The starting design was an antibody Fv, a heavy-chain and a light-chain variable domain, modelled on a bacterial plasmid stabilization protein. Residues are numbered straight along each chain as shown.

Target, plasmid stabilization protein: MNSAKFDPEAQAEFLSAVMYYEKCQEGLGRRFRLLVESAVQKIVESPFIYRTLKAPFRRYLLPKFPYSIIYSIEPDHIRIIAVAHNKRKPGYWSNRFQNLQKSSDK

Starting design, heavy chain then light chain: VH: QVQLQQSGAELAKPGASVNLSCKASGYTFTFFFMHWVKQRPGQGLEWIGYIYAAKGIISYNQQFKDKATLTADKSSSTAYMQLSRLTYEDSSVYYCARTLTADPSNIFALGVWGTGTTVTVSS VL: DVLMTQIPLSLPVSLGDQASISCRSSQNLSLLDWFTYHEWYLQKPGQSPKLLIYKDSNRASGVPDRFSGSGSGTDFTLKISRVEAEDLGVYYCFQGDVLSLTFGSGTKLEIK

The two are predicted to dock like this:
Amino acid sequence: MNSAKFDPEAQAEFLSAVMYYEKCQEGLGRRFRLLVESAVQKIVESPFIYRTLKAPFRRYLLPKFPYSIIYSIEPDHIRIIAVAHNKRKPGYWSNRFQNLQKSSDK
Amino acid sequence: QVQLQQSGAELAKPGASVNLSCKASGYTFTFFFMHWVKQRPGQGLEWIGYIYAAKGIISYNQQFKDKATLTADKSSSTAYMQLSRLTYEDSSVYYCARTLTADPSNIFALGVWGTGTTVTVSS
Amino acid sequence: DVLMTQIPLSLPVSLGDQASISCRSSQNLSLLDWFTYHEWYLQKPGQSPKLLIYKDSNRASGVPDRFSGSGSGTDFTLKISRVEAEDLGVYYCFQGDVLSLTFGSGTKLEIK
């Protein structure tokens, strides 16, 4: 797993979605988690084949759920920038790239 | 000061129900997850479930889904657990416990504990 | 189902000894190492449990630095560098994610 790193906001989005789906139906949150994990593994294996948005951002559209994984390819890892609901404002996560580069602050 | 005040000891017969309360003070009740934990005499800890009142999120350990019902009253900052269809095996101390932080992505780190409510089921 | 195995079940010590308690989870690891939390709790006789270590290695407020947590994946260790009388009681490991939470079976730290 050292080849992919989630932004803090992406972690929060993912956990919130897992809890939401588990509330909707027992076991559905687990299915969502497993699909996201599988998607991250696929992204790491073939990072350049998925849809390019505005550089440096790429999108993996999650099957079965109305979510996308927004990521960028860094020199030594894949950065997971958002676990984004497809109905949210496009590009709402775009300033996160610069925030992480400053994240050594407290 | 953050405190969790739990209701007093309960004595009940098999088949009955009891309602346990956990009154929170010293913080904004709805911003934190509240957990419930069972401990039978001389035994370890068992996680029952949690409630997050701000969004109405409730989660149960599957073993307790038909035993425990979690609710919260935002106006009194009080969490409740009803135990139904009591059996001898429900005789235990029950704790409420609050998470350390108000971060909704971090539902663990049970940093504040109540003193426990003893439930005794006997005929 | 997640099974949390603590070793040892009972740990007799002399005051001043080092102590080490291990915990092993039976579940397959999440590929996301940040998804699952590991924690340690101490319960002294007649008292409520107290959080010692959260998120693998962070000490809770007021916990002395002689307590340290380490480990990853399914294997986690709590170490006490010099046991004091106030450290006696039952230690529980804990593993949780947003879908499931499980305590270990407990380790009783007691005087020889």

All structures and all verdicts on binding here were computed, not measured. In the starting model, the light chain did most of the work. L32, W34 and F35 in its first CDR loop covered target F6, F14 and L15, while S30 hydrogen-bonded to target E37. In its third loop, V98 and L99 lay against the target helix around V18. The heavy chain held the edges: the G56 backbone hydrogen-bonded to target K23, and framework K65 formed a salt bridge with target E26. Each step below was compared with the incumbent, the best design so far.

## Step 1: light-chain L99D

This mutation fell in the third light-chain loop, where L99 packed against target V18, E22, G29 and R30. The variant was predicted to bind more weakly, so the incumbent stayed. The model gave no reliable placement for D99. A likely reason is that a charged side chain suits the greasy surface of V18 poorly.

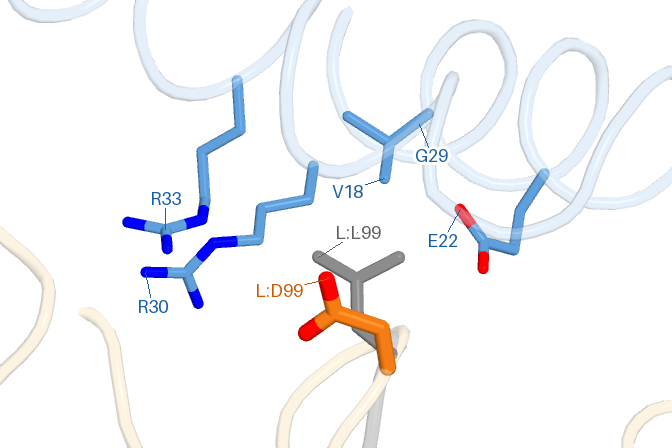
Light-chain L99D laid onto the earlier design's pose, with the old side chain gray, the new one orange and target residues V18, E22, G29, R30 and R33 blue. Throughout, dashed lines are the polar contacts of just the one model drawn; only those that persist from model to model count as bonds in the text.

## Step 2: light-chain L31G, L32F and F35L

All three mutations were in the first light-chain loop. L31 only grazed target E37 and Q41, L32 packed on F6, F14 and E37, and F35 covered F14, L15 and R33. Predicted binding was about level, and the incumbent was kept. F32 added contacts with target V36 and V40, but L35 lost L15, G31 touched nothing steadily, and L99 let go of G29. These gains and losses may have offset each other.

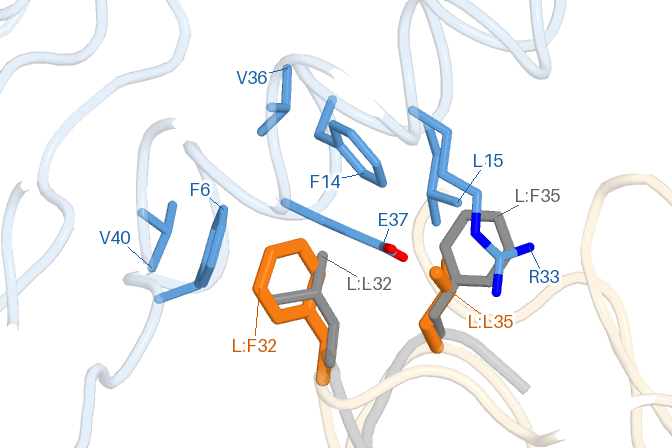
Light-chain L32F and F35L near target F6, F14, L15, R33, V36, E37 and V40.

## Step 3: light-chain S30V, F35W and L99K

S30 hydrogen-bonded to target E37, F35 packed on F14, L15 and R33, and L99 lay against V18, E22, G29 and R30. With all three replaced, the modelled interaction got weaker, and the incumbent stood. No new contact could be read with confidence. Valine cannot replace serine's side-chain hydrogen bond, which may have contributed, but the three effects cannot be separated.

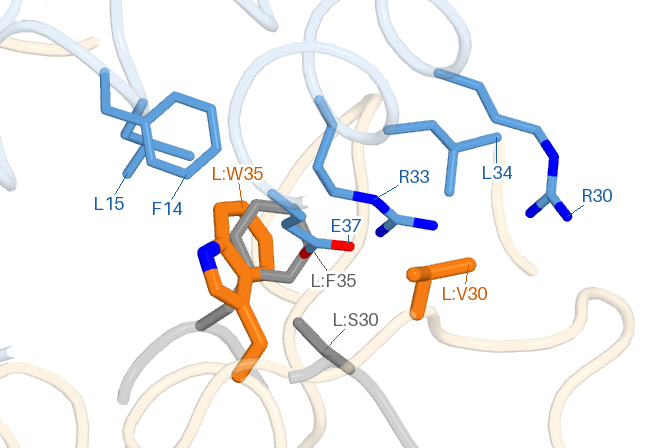
Light-chain F35W and S30V near target F14, L15, R30, R33, L34 and E37.

## Step 4: heavy-chain K55L with light-chain L31E and L32F

Heavy-chain K55, in the second CDR loop, made slight contact with target K23. Light-chain L31 skimmed E37 and Q41, and L32 packed on F6, F14 and E37. This combination was predicted to bind more weakly and was not carried forward. The new side chains had no dependable positions. E31 would bring negative charge towards target E37, a plausible cost, though the step does not isolate it.

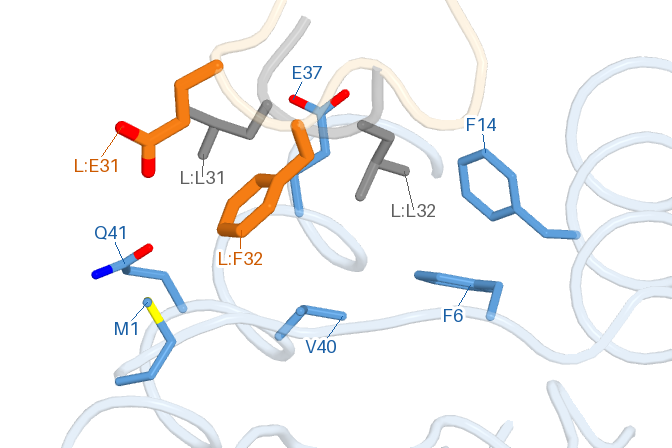
Light-chain L32F and L31E near target M1, F6, F14, E37, V40 and Q41.

## Step 5: light-chain S30N and L32M

Two first-loop residues changed: S30, hydrogen-bonded to target E37, and L32, resting on F6, F14 and E37. The pair weakened the modelled interaction, leaving the incumbent in place. Neither N30 nor M32 could be placed with confidence. Both replacements are chemically mild, and the contacts do not explain the result.

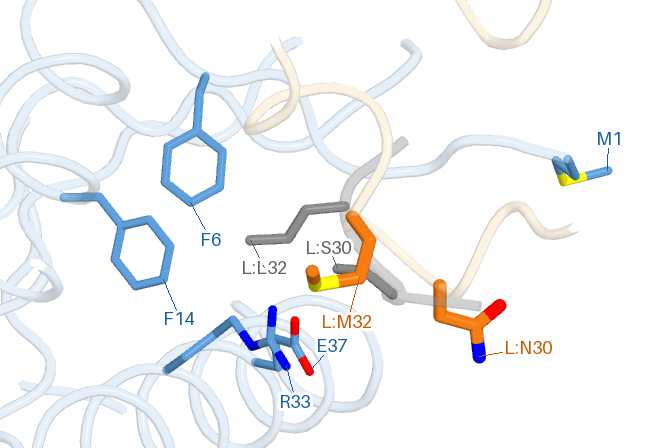
Light-chain L32M and S30N near target M1, F6, F14, R33 and E37.

## Step 6: heavy-chain F33L with light-chain S30Q and L31W

Heavy-chain F33, in the first CDR loop, had no steady target contact. Light-chain S30 hydrogen-bonded to target E37, and its neighbour L31 made only light contact with E37 and Q41. Once more, binding was predicted to be weaker, and the incumbent remained. The model was too uncertain to show new contacts. The larger Q30 and W31 may have crowded this edge, but which mutation mattered is unknown.

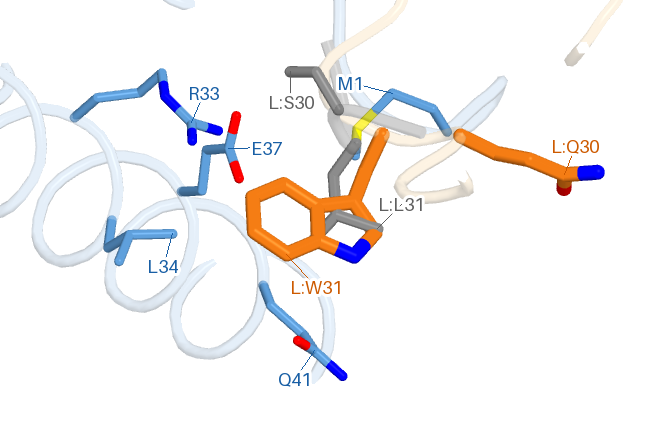
Light-chain L31W and S30Q laid onto the earlier design's pose, near target M1, R33, L34, E37 and Q41.

## Step 7: heavy-chain I57F

I57, in the second heavy-chain loop, made no steady contact with the target. The single mutation was predicted to bind more tightly and became the incumbent. F57 packed on target M19 and Y20, although light-chain L99 lost its touch on G29. The broad aromatic ring probably reached a greasy patch that isoleucine had left uncovered.

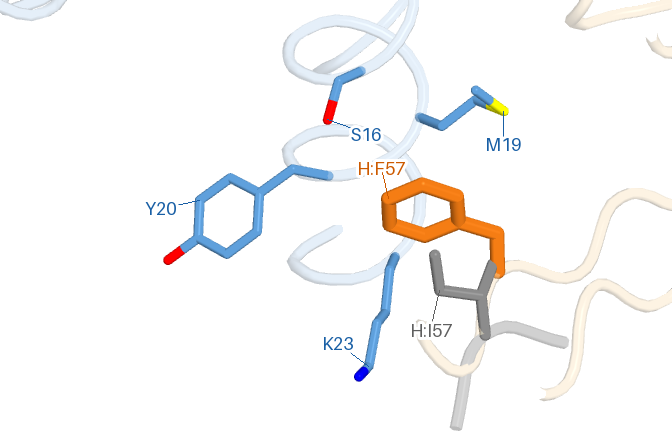
Heavy-chain I57F near target S16, M19, Y20 and K23.

## Step 8: heavy-chain F57W with light-chain L32V

Heavy-chain F57 now packed on target M19 and Y20, and light-chain L32 on F6, F14 and E37. The swap brought no clear change in predicted binding, so the incumbent held. The binder shifted: W57 met L15, S16 and M19, while V32 kept only F6 and gained V40. Heavy-chain S105 gained a hydrogen bond to Q11, but heavy-chain F33 lost M19, and light-chain W34 and F35 lost L15. The new contacts may simply have paid for the lost ones.

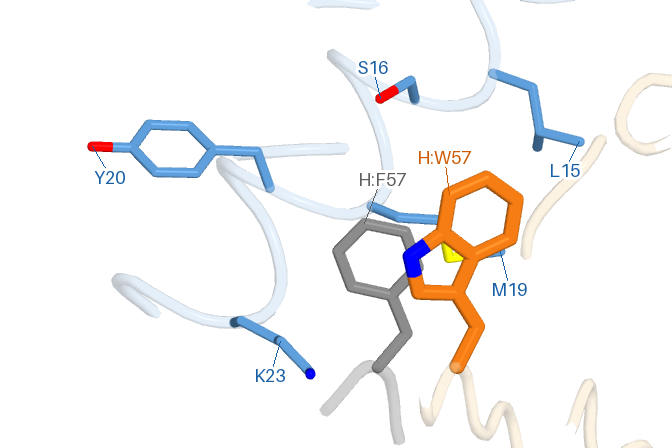
Heavy-chain F57W near target L15, S16, M19, Y20 and K23.

## Step 9: heavy-chain I107V

I107 belonged to the third heavy-chain loop and had no steady contact with the target. Predicted binding barely moved, and the incumbent was retained. V107 made no steady contact either. A small trim between two greasy side chains, away from direct contact, would be expected to matter little.

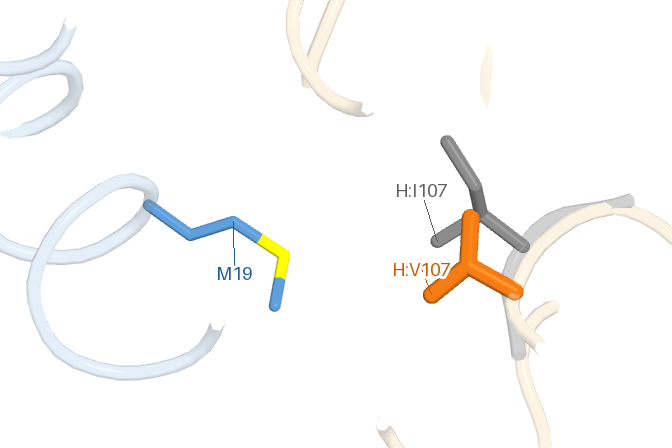
Heavy-chain I107V near target M19.

## Step 10: light-chain L32F

Here L32, packed on target F6, F14 and E37, was changed alone. The result was a near tie, and the incumbent stayed. F32 kept all three contacts and added V36 and V40. The larger ring covered more surface, yet that alone brought no clear predicted gain.

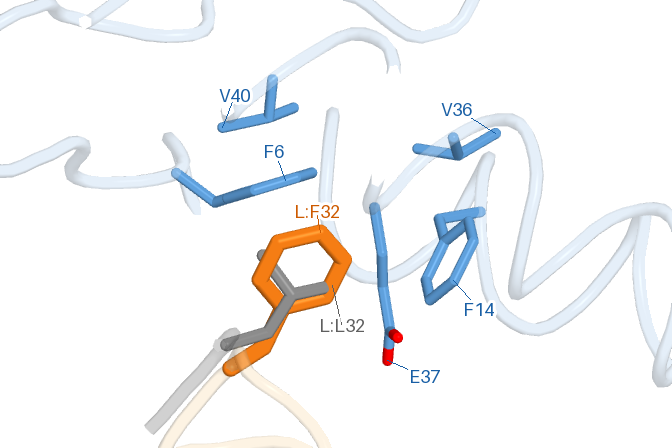
Light-chain L32F near target F6, F14, V36, E37 and V40.

## Step 11: light-chain F35H and L99Y

F35 packed on target F14, L15 and R33, while L99 rested on V18, E22 and R30. Together, the mutations made the modelled interaction far weaker, and they were dropped. Neither new side chain had a trustworthy placement. Histidine is more polar than phenylalanine and may suit F14 and L15 less well, but the share owed to each mutation is unresolved.

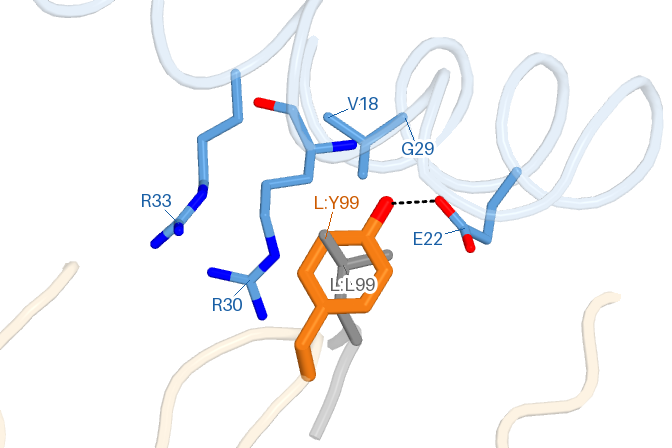
Light-chain L99Y near target V18, E22, G29, R30 and R33.

## Step 12: light-chain L99R

L99 was tested alone again, from its place against target V18, E22 and R30. The variant was predicted to bind far more weakly, and the incumbent was unchanged. No firm contacts emerged for R99. Its positive charge probably sat badly beside target R30 and greasy V18.

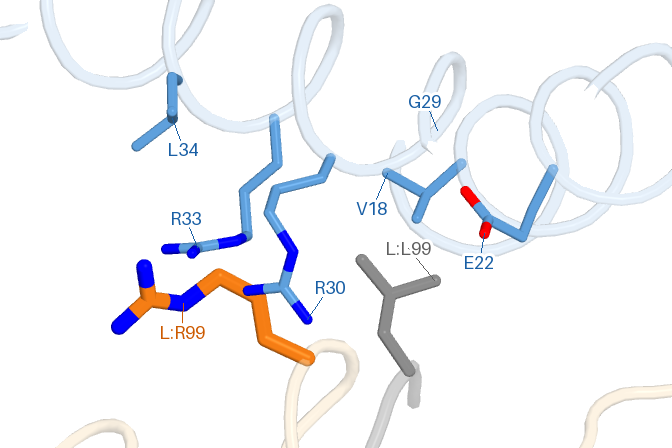
Light-chain L99R laid onto the earlier design's pose, near target V18, E22, G29, R30, R33 and L34.

## Step 13: light-chain L29F and L32F

L29, in the first light-chain loop, had no steady target contact; L32 packed on F6, F14 and E37. The pair was predicted to bind more tightly and became the new incumbent. F32 again added V36 and V40. The F29 backbone hydrogen-bonded to target R33, and the L31 backbone did the same with E37. Since L32F alone had made no clear difference, L29F or the pairing probably mattered, perhaps by settling the loop.

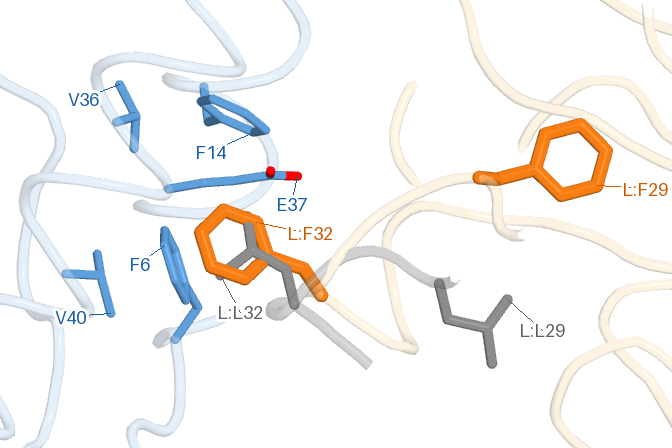
Light-chain L32F and L29F near target F6, F14, V36, E37 and V40.

## Step 14: heavy-chain P104I and S105N with light-chain L31Q

In the third heavy-chain loop, P104 brushed target L15 and M19, and S105 brushed L15. Light-chain L31 packed on E37 and Q41, with its backbone hydrogen-bonded to E37. The modelled interaction got stronger, and all three mutations were carried forward. I104 packed on A12, L15, S16 and M19. The N105 side chain hydrogen-bonded to the backbone of P8 and A12, and that of Q31 to the E37 backbone and to Q41. Greasy cover plus new polar bonds is a likely reason, with no single mutation isolated.

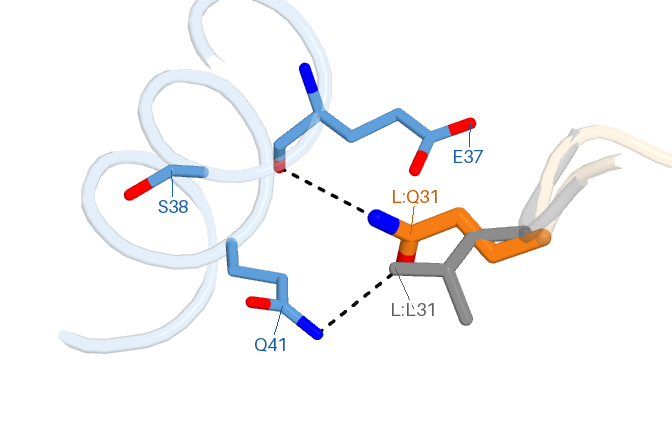
Light-chain L31Q near target E37, S38 and Q41.

## Step 15: heavy-chain K55Y

By now the K55 backbone hydrogen-bonded to target K23. Changing this residue alone was predicted to weaken binding, so the incumbent was kept. The binder shifted, and Y55 packed on A12. That bond to K23 disappeared, as did the salt bridge between heavy-chain K65 and target E26. Losing these polar links probably outweighed the new packing.

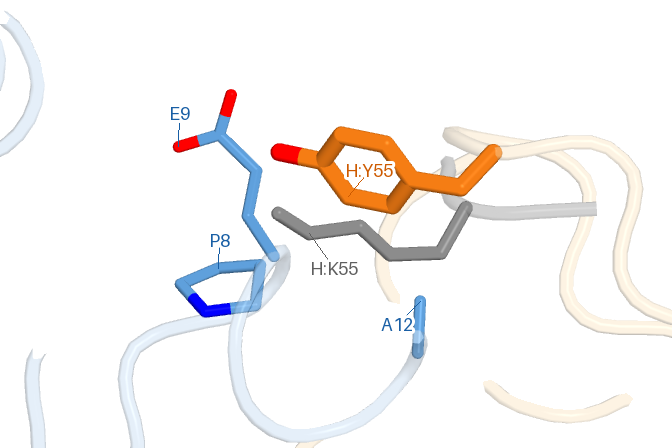
Heavy-chain K55Y, with the old binder laid onto the new pose, near target P8, E9 and A12.

## Step 16: heavy-chain F57D with light-chain L99I

Heavy-chain F57 packed on target M19, Y20 and K23; light-chain L99 packed on V18, E22 and R30. The two mutations together gave weaker predicted binding, and the incumbent survived. D57 formed a salt bridge with K23 but lost M19 and Y20, and I99 lost R30. The backbone bonds from heavy-chain K55 to K23 and light-chain F29 to R33 also vanished. One new charge pair may not repay so much lost contact, though the blame cannot be divided.

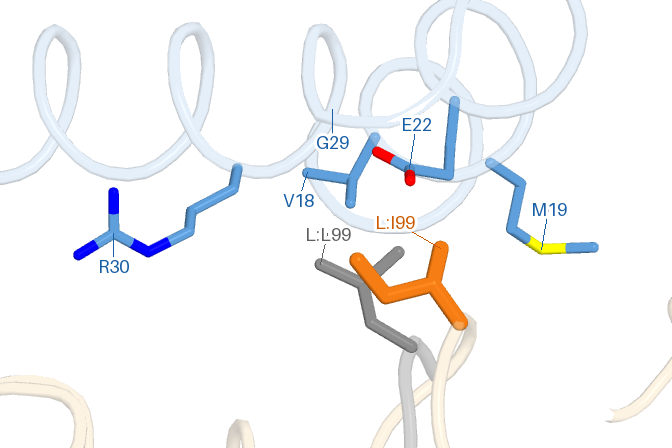
Light-chain L99I near target V18, M19, E22, G29 and R30.

## Step 17: heavy-chain F57Y with light-chain D56A

Heavy-chain F57 still covered target M19, Y20 and K23, while light-chain D56, in the second CDR loop, touched nothing steadily. The pair was predicted to bind more tightly and became the incumbent. Y57 kept all three contacts, and A56 made none. Heavy-chain N105 gained packing on Q11, but light-chain S30 lost its hydrogen bond to E37. Tyrosine preserved the aromatic cover; beyond that, the contacts do not explain the gain.

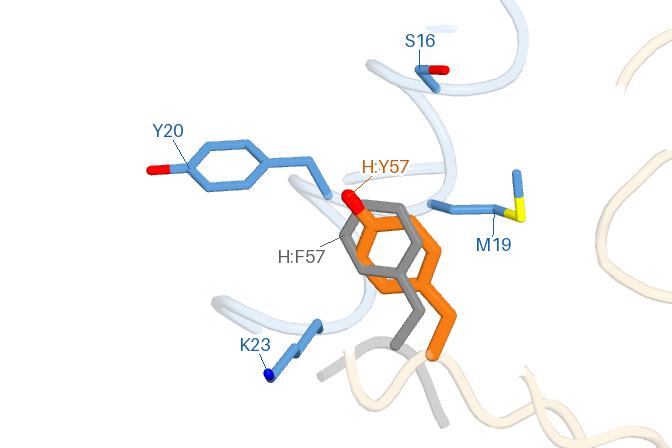
Heavy-chain F57Y near target S16, M19, Y20 and K23.

## The final design

The design from step 17 was the best overall, with far tighter predicted binding than the start and a moderately confident modelled interface.

Final design, heavy chain then light chain: VH: QVQLQQSGAELAKPGASVNLSCKASGYTFTFFFMHWVKQRPGQGLEWIGYIYAAKGYISYNQQFKDKATLTADKSSSTAYMQLSRLTYEDSSVYYCARTLTADINNIFALGVWGTGTTVTVSS VL: DVLMTQIPLSLPVSLGDQASISCRSSQNFSQFDWFTYHEWYLQKPGQSPKLLIYKASNRASGVPDRFSGSGSGTDFTLKISRVEAEDLGVYYCFQGDVLSLTFGSGTKLEIK

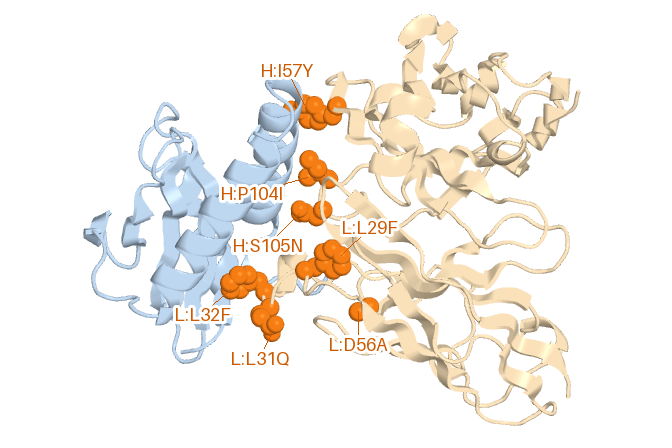
The whole final complex, with the target pale blue, the binder pale orange, and the side chains that differ from the start shown as orange spheres.

## What this target wants from a binder

The predictions favored greasy cover along the target helix from A12 to M19, framed by a few well-placed polar links. At light-chain 99, leucine was the side chain to keep. Aspartate and arginine each did worse alone, and lysine, tyrosine and isoleucine appeared only in weaker combinations.

Heavy-chain 57 favored an aromatic residue over M19 and Y20. Phenylalanine helped alone and tyrosine helped alongside D56A, whereas tryptophan came with no clear change and aspartate with a loss. Isoleucine at 104 and asparagine at 105 are worth keeping together, since they were never tested apart. Heavy-chain K55 is best left alone: tyrosine there disturbed the whole pose.

In the first light-chain loop, phenylalanine at 32 was neutral alone but part of a gain with F29. F35 is the safer choice at its position; leucine was tolerated in a mixed set, while tryptophan and histidine came with losses. Glutamine at 31 arrived with a gain, glutamate and tryptophan with losses. Every set that changed S30 did worse, yet its bond to E37 was absent from the final model, so its importance remains open.

Above all, the predictions advise against putting charge where the target offers a greasy surface, and against trading broad contact for a single salt bridge.